# Side-chain choices in a minibinder for a P2X7-type intracellular domain

A tryptophan on one of the target's helices offers a broad aromatic surface, in a site otherwise built largely from small side chains, glutamines and arginines. The target is the P2X purinoreceptor 7 intracellular domain-containing protein of Littorina saxatilis, and the binder is a 67-residue miniprotein with five strands and a helix. All structures and binding effects here are computed, not measured.

Target sequence: MADTRGAGNLWNNNRVVPYQFEPPAQEHERNVEENNHFADNNGVYRLGNTDWCECGNCVVMEKVEECNCCTESTKIMEKLNSRRPLKNPGITCITQLPAFQSVCLNTDVLETAYYQYRQEHGTFQATLEEKYRYIGYRQLVRWCHGVLGRKVRIPLPSCAVRAIRNAFPSEDTYRGFEWPELP

Starting binder: SRLYYYQQGVYEDPDETVYVIWLIEDDDGNRSWYALIVKDGKSVFVQITEEELEEIKRQAVYAYGNF

Structure prediction before any mutation:
Amino acid sequence: MADTRGAGNLWNNNRVVPYQFEPPAQEHERNVEENNHFADNNGVYRLGNTDWCECGNCVVMEKVEECNCCTESTKIMEKLNSRRPLKNPGITCITQLPAFQSVCLNTDVLETAYYQYRQEHGTFQATLEEKYRYIGYRQLVRWCHGVLGRKVRIPLPSCAVRAIRNAFPSEDTYRGFEWPELP
Amino acid sequence: SRLYYYQQGVYEDPDETVYVIWLIEDDDGNRSWYALIVKDGKSVFVQITEEELEEIKRQAVYAYGNF
């Protein structure tokens, strides 16, 4: 029997059974918005430039599906607008939120998230930096969109990809967007 | 005994402190709450009580419960 709980979030409404593994993700999956910009094949003009960037932090990408800005995602803009104070309009990019750094770039957060990944999917062979990038991409998606179904893929905005890759660089080769291999 | 980690949600308070909430279960099914508390790039992982979890939720200006 739950004692008094604050109203207004999923923890308080008993749809979340204490210590449960999965439940809020189903509502999020039903409303997942995929990137609409390259589904229409209109993205070829975006290669080789960042003219399409409105957040100020995008980078040139080699693949059409990578050429998108965080401001083009409805879910990301909802997150930005909910946190952007009216008197500080200088926050224009998801990567400027302190929560982005805490959720997607903090190695303690990434290591604990990796523990959950490992128990669900097993280990995978990769360098430490590649593991941090992979888990960071997963954290970004979950932070912005919740848990997605296995058949749903959402291309990441180039600004967030840049931030994650800058935090966990590879010295071997420059690599663009890479779909994670699922076990 | 093995420990099983379940990320339950992320909360952010007005000071931009981020709390990543973990449920940890052992092989006997005993469950405990932990918070990974992150501010200014520093973090600490601490066991919390249900009362502390409710306070984190109460003070939060933003919450995700869909991890």

Each variant is made from, and compared with, the working design, meaning the best one so far. Residues belong to the binder unless identified as the target's.

## 1. Aspartate in place of Ala63

After this replacement, the predicted interface is far less stable. Ala63, on strand 5, has no steady target contact, and the variant cannot be placed reliably on the target. Contacts do not explain the loss.

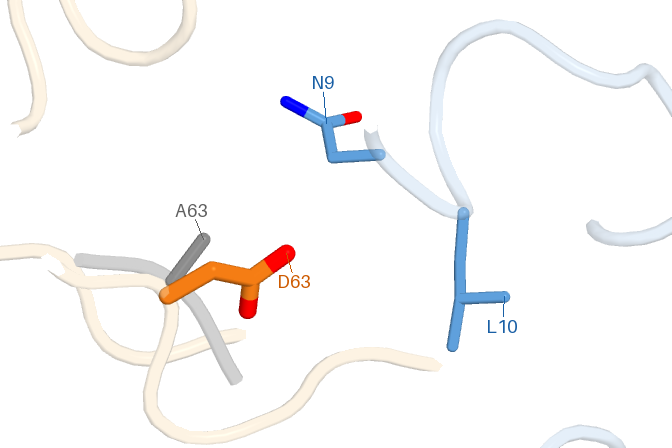
Aspartate (orange) in place of Ala63 (gray), overlaid on the earlier pose, with target Asn9 and Leu10 (blue). Throughout, dashed lines are the polar contacts of just the one model drawn; the discussion ignores those that don't recur across predictions.

## 2. Histidine in place of Leu3, asparagine of Arg31, tyrosine of Glu54

With these replacements, the modelled association seems to deteriorate sharply. Leu3, in a loop, only grazes target Gln119, while Arg31 on strand 3 and Glu54 in the helix make no lasting contact. No dependable pose emerges, so the cause stays open.

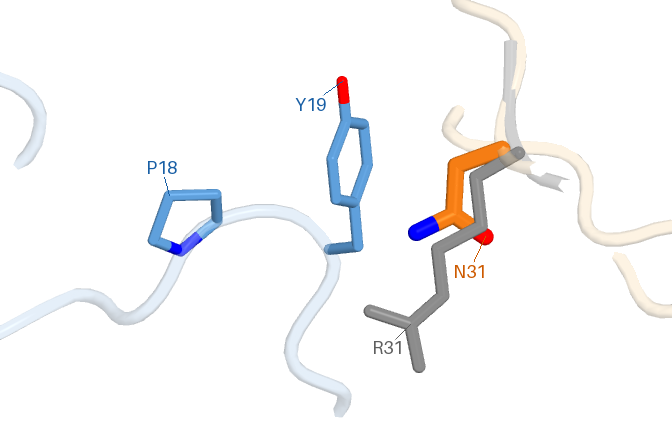
Asparagine in place of Arg31, overlaid on the earlier pose, with target Pro18 and Tyr19.

## 3. Tryptophan in place of Tyr6, aspartate of Ala63

From what the model says, this pair likely diminishes binding. Tyr6, on strand 1, brushes target Gln116 and Gln119. The loss is milder than with Asp63 alone, suggesting that the larger ring compensates somewhat, but the pose is too uncertain to show how.

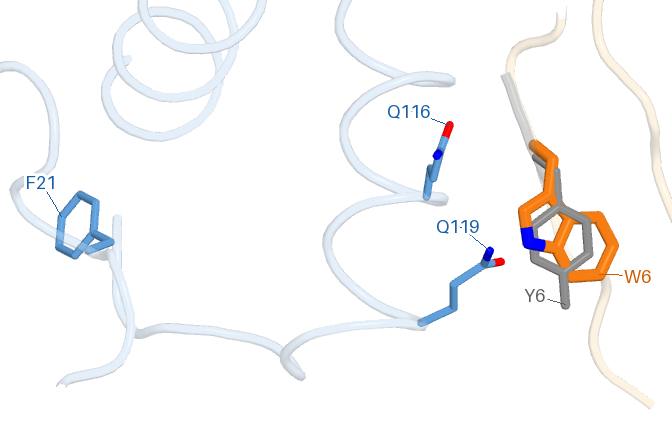
Tryptophan in place of Tyr6, with target Phe21, Gln116 and Gln119.

## 4. Leucine in place of Val18, tyrosine of Ile21, methionine of Leu36

In silico, affinity declines steeply relative to the working design, and the pose is unresolved. On strand 2, Val18 rests against target Ala99 and Ser102, while Ile21 has no steady target partner. Leu36, on strand 3, meets target Asp108 and Val109. Longer side chains may crowd these contacts, though no single replacement can be blamed.

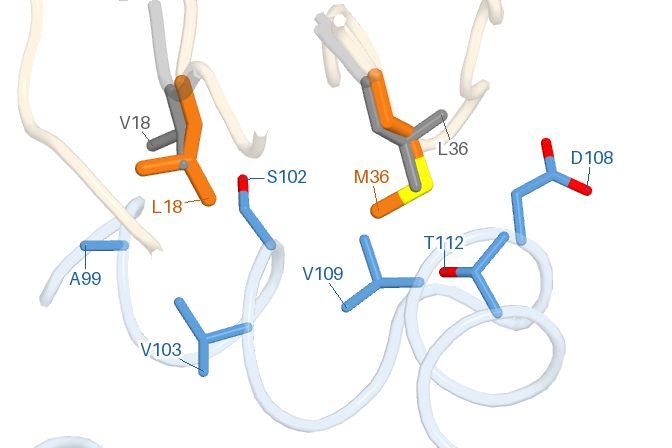
Methionine in place of Leu36 and leucine of Val18, overlaid on the earlier pose, with target Ala99, Ser102, Asp108 and Val109.

## 5. Glutamate in place of Gly9, serine of Asn66

In this variant, the bond with the target is predicted to be much weaker. Neither Gly9 on strand 1 nor Asn66 in a loop holds a target contact, and no clear pose results. Glycine may permit a backbone shape or close approach that glutamate does not.

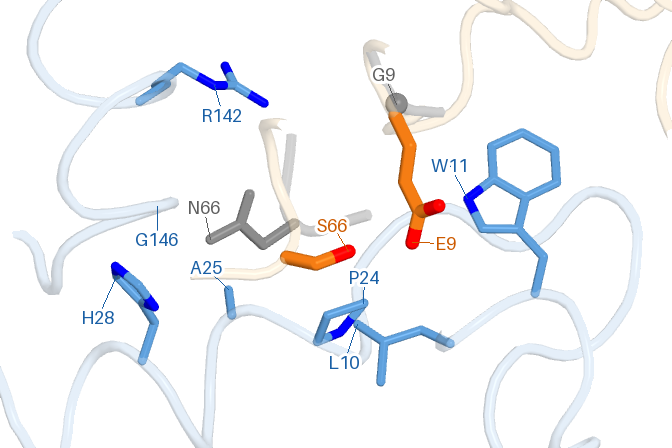
Serine in place of Asn66 and glutamate of Gly9, overlaid on the earlier pose, with target residues including Trp11 and Arg142.

## 6. Tyrosine in place of Gly9, isoleucine of Leu36

In summary, this pair is a predicted setback. Isoleucine moves the side-chain branch nearer the backbone where Leu36 meets target Asp108 and Val109, but its contacts cannot be established. A second loss involving Gly9 fits a preference for glycine without proving one.

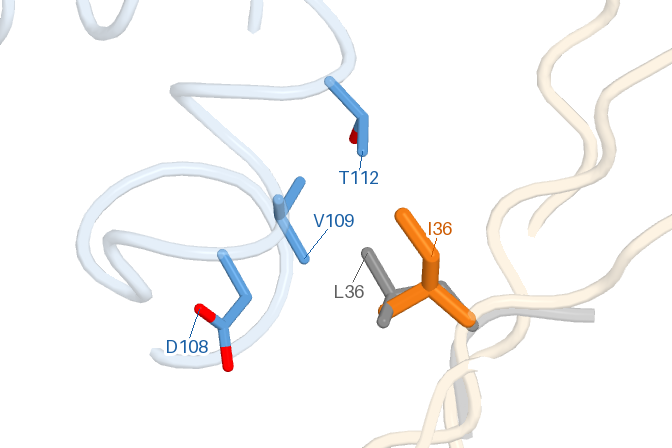
Isoleucine in place of Leu36, overlaid on the earlier pose, with target Asp108, Val109 and Thr112.

## 7. Methionine in place of Gln7

The modelled interface after this replacement is much less stable, with no trustworthy pose. Gln7, on strand 1, makes a backbone hydrogen bond to target Gln116. Methionine keeps the same backbone groups, so that bond alone cannot explain the result. The polar amide may suit these surroundings better than a thioether.

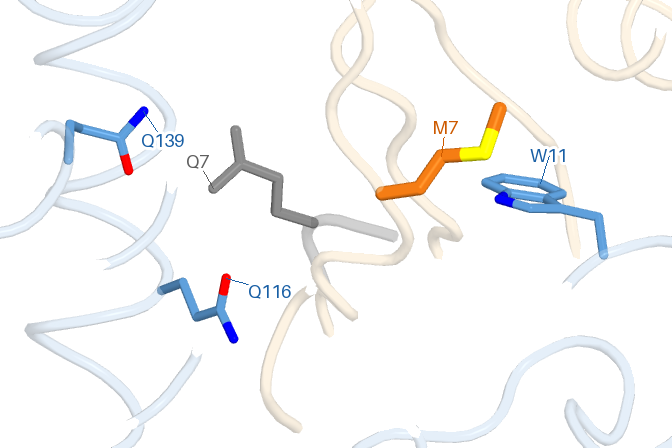
Methionine in place of Gln7, overlaid on the earlier pose, with target Trp11, Gln116 and Gln139.

## 8. Isoleucine in place of Gln8, leucine of Tyr11, glutamate of Lys57

With these three, the computed association seems to deteriorate greatly. Gln8, on strand 1, hydrogen-bonds to the backbone of target Gln20, which isoleucine's side chain cannot do. Tyr11 on that strand and Lys57 in the helix lack steady contacts. The lost bond may contribute, but no reliable pose confirms it.

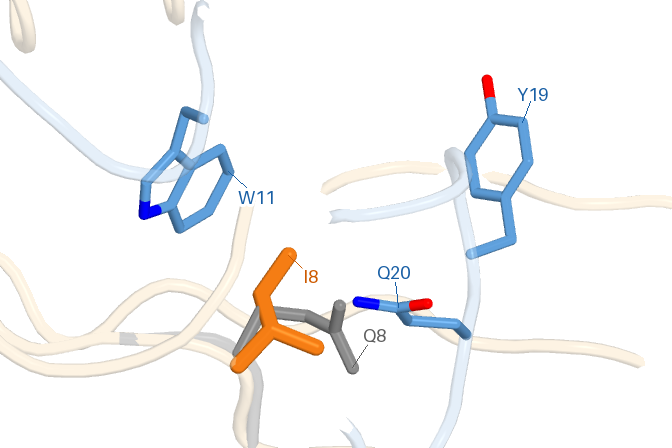
Isoleucine in place of Gln8, overlaid on the earlier pose, with target Trp11, Tyr19 and Gln20.

## 9. Tryptophan in place of Tyr6, valine of Leu36

According to the model, these replacements likely enhance binding. Trp6 still only skims target Gln116 and Gln119, and Val36 keeps leucine's partners, target Asp108 and Val109. The pose shifts, however: Tyr5 gains packing against target Gln116, Val10 reaches target Val103, and Trp22 hydrogen-bonds to target Thr112. Valine is shorter and well suited to strands, so it may let the sheet settle differently. Both replacements enter the working design.

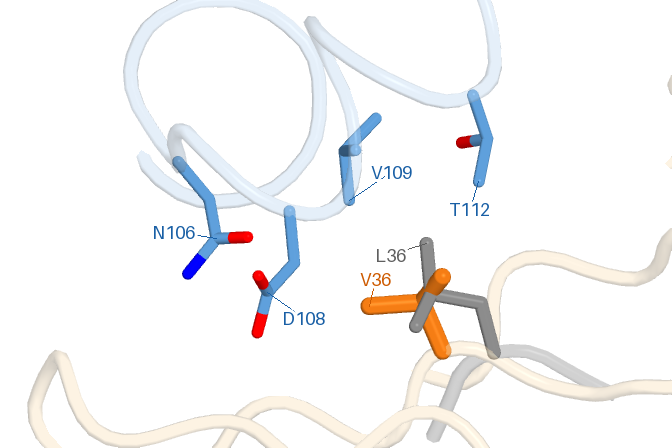
Valine in place of Leu36, with target Asn106, Asp108, Val109 and Thr112.

## 10. Lysine in place of Glu16

Computed affinity falls far below that of the working design. Glu16, on strand 2, lies against target Pro98, whereas the lysine variant finds no convincing pose. With target Lys87 nearby, repulsion between positive charges is a reasonable inference.

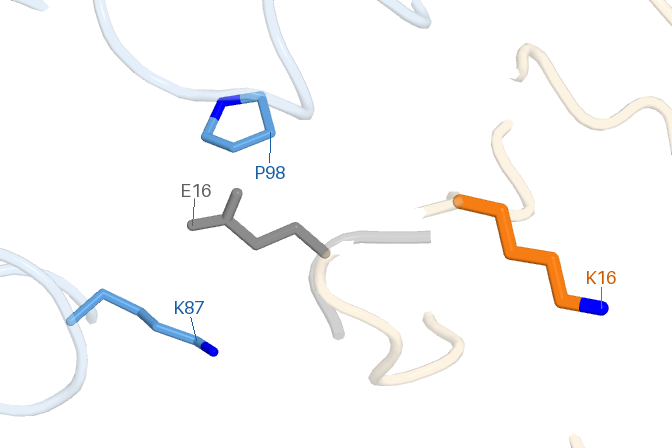
Lysine in place of Glu16, overlaid on the earlier pose, with target Lys87 and Pro98.

## 11. Aspartate in place of Ala63

Here the bond with the target is predicted to be far stronger than in the working design. Asp63, like alanine, has no steady target contact, but Glu12 and Val18 now both pack against target Pro98, suggesting an indirect effect. Asp63 is carried forward.

The same replacement is harmful in variant 1, so its effect depends on the surrounding sequence. Variant 3 differs from this one only in having Leu36, which isolates valine's predicted benefit when Trp6 and Asp63 are present.

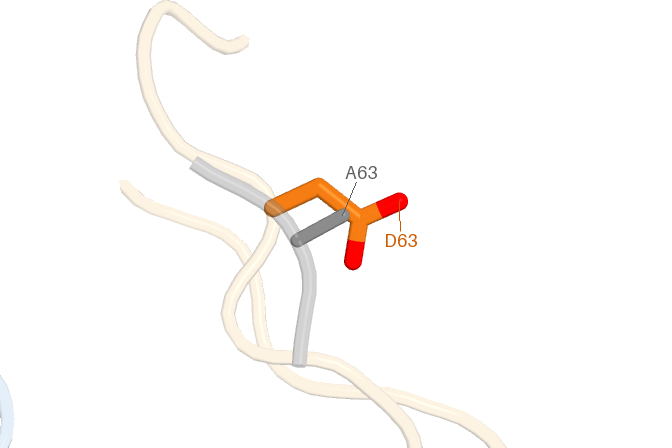
Aspartate in place of Ala63, with no target residue near enough to draw.

## 12. Glutamate in place of Pro14, leucine of Trp33, methionine of Phe45

Taken together, these are a predicted improvement. Loop position 14 gives up a faint contact with target Lys87, and position 33, on strand 3, has no steady contact in either design. On strand 4, flexible Met45 takes over the ring's packing against target Thr112. These contacts do not single out a cause, and all three replacements are kept.

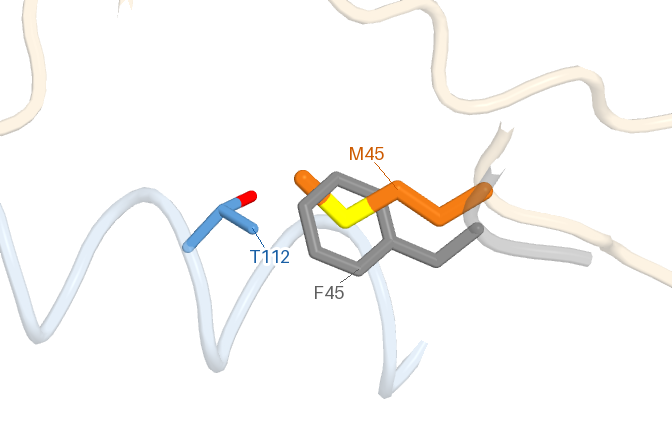
Methionine in place of Phe45, with target Thr112.

## 13. Isoleucine in place of Arg2, glutamate of Tyr62, aspartate of Tyr64

The predicted interface after these replacements is far less stable. Ile2 removes a loop charge close to target Arg118, but strand 5 loses much. Tyr62 lies against target Arg83 and hydrogen-bonds to its backbone, whereas Glu62 merely grazes target Ser82. Tyr64 hydrogen-bonds to target Arg83 and packs against target Ala99 and Trp143, and Asp64 keeps none of this.

In the shifted pose, Gln7 bonds to target Gln139 and Val10 meets target Trp143, but other contacts disappear, including Glu16's salt bridge to target Arg83. Short acids probably cannot replace the rings' broad surfaces, even beside an arginine.

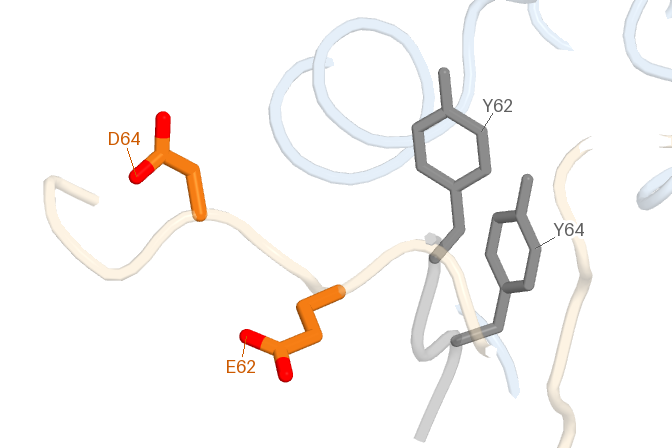
Aspartate in place of Tyr64 and glutamate of Tyr62, with the old binder overlaid on the new pose and no target residue near enough to draw.

## 14. Arginine in place of Gln7, asparagine of Tyr62, arginine of Phe67

With this set, the modelled association seems to deteriorate severely, leaving no credible pose. Terminal Phe67 nestles against target Val103, Arg142 and Trp143, with a backbone hydrogen bond to that arginine. Arg67 would bring a like charge there, and Asn62 removes the ring beside target Arg83. Either could hurt, as could altering Gln7 beside target Gln116.

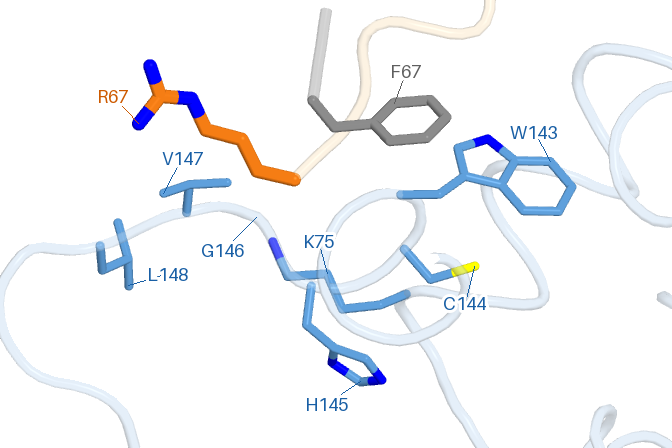
Arginine in place of Phe67, overlaid on the earlier pose, with target residues including Lys75 and Trp143.

## 15. Phenylalanine in place of Tyr5, isoleucine of Val36, glutamate of Gln59

The model suggests that these replacements leave binding about the same. Phe5 preserves strand 1's packing against target Thr112, Tyr115 and Gln116 and its backbone bond to target Gln119, so the hydroxyl appears dispensable. Ile36 additionally reaches target Thr112, while Ser43 loses its packing against target Asp108. Helix position 59 stays out of contact. The working design is unchanged.

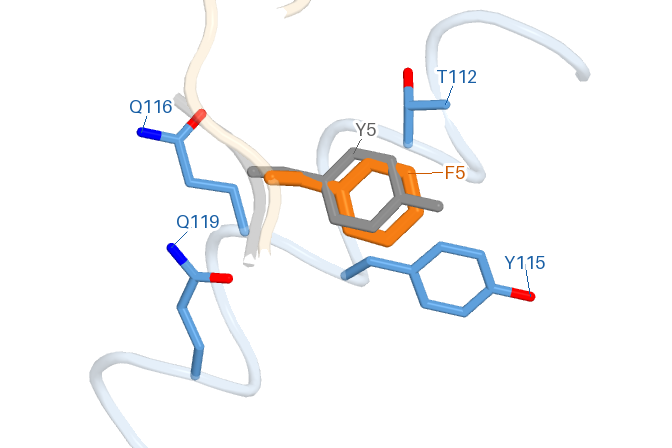
Phenylalanine in place of Tyr5, with target Thr112, Tyr115, Gln116 and Gln119.

## 16. Glutamate in place of Arg2, isoleucine of Val36, glutamate of Gln47

In silico, affinity is on par with the working design, which is retained. Glu2 removes the like charge near target Arg118 but forms no steady salt bridge, and position 47 on strand 4 remains unengaged. Ile36 again gains target Thr112 as Ser43 loses packing against target Asp108, perhaps an even trade.

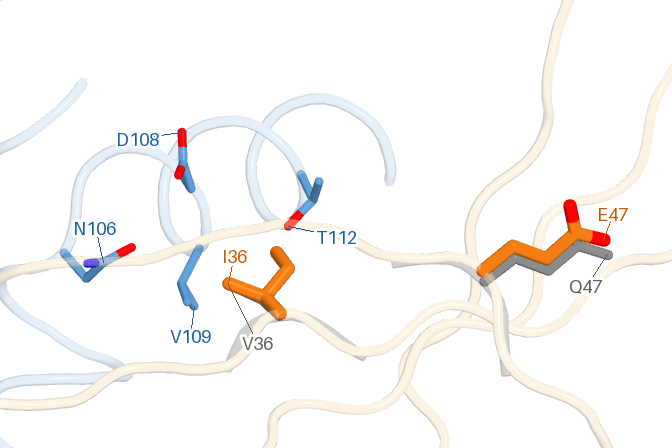
Isoleucine in place of Val36 and glutamate of Gln47, with target Asn106, Asp108, Val109 and Thr112.

## 17. Asparagine in place of Val18, methionine of Val20, threonine of Ser43

This variant's bond with the target is expected to be much weaker, and its pose is uncertain. On strand 2, Val18 fits against target Pro98 and Ser102, and Val20 against target Val109. Ser43, on strand 4, hydrogen-bonds to target Asn106 and Asp108. Polarity at 18 or extra bulk at 20 or 43 could each disturb this fit.

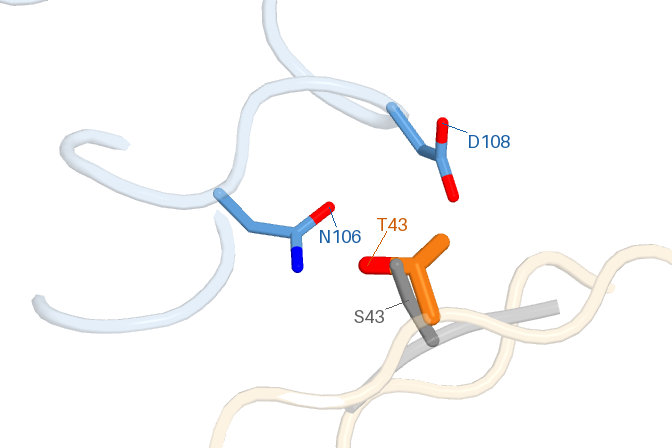
Threonine in place of Ser43, overlaid on the earlier pose, with target Asn106 and Asp108.

## What the target wants from a binder

The best design is variant 12, carrying Trp6, Glu14, Leu33, Val36, Met45 and Asp63. It is predicted to bind far better than the start, with a confidently modelled interface.

Final sequence: SRLYYWQQGVYEDEDETVYVIWLIEDDDGNRSLYAVIVKDGKSVMVQITEEELEEIKRQAVYDYGNF

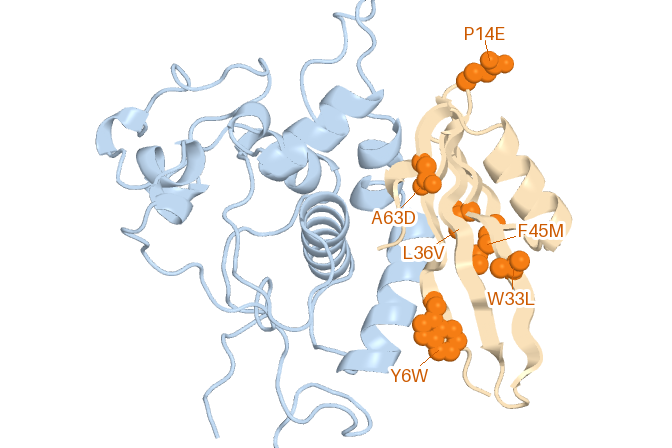
The final complex, with the target pale blue, the binder pale orange and side chains that differ from the start as orange spheres.

The predictions favor aromatic residues in two areas. Tyr62, Tyr64 and Phe67 cover the region of target Arg83 and Trp143, while Tyr4, Trp22 and either tyrosine or phenylalanine at 5 lie along the target helix from Thr112 to Gln119. Compact valines at 10, 18, 20, 36 and 38 meet the target between Pro98 and Val109, with isoleucine apparently tolerated at 36 in the best design.

Favored polar residues are Glu12 and Glu16, both salt-bridged to target Arg83, Ser43 beside target Asn106 and Asp108, and Gln7. Asp63 helps without steady contact, but among these variants only alongside both Trp6 and Val36.

The predictions argue directly against lysine at 16 and methionine at 7. Less certainly, because the replacements come in groups, they discourage replacing Gly9, enlarging the small residues on the sheet's contact face, or trading the C-terminal rings for polar or charged side chains.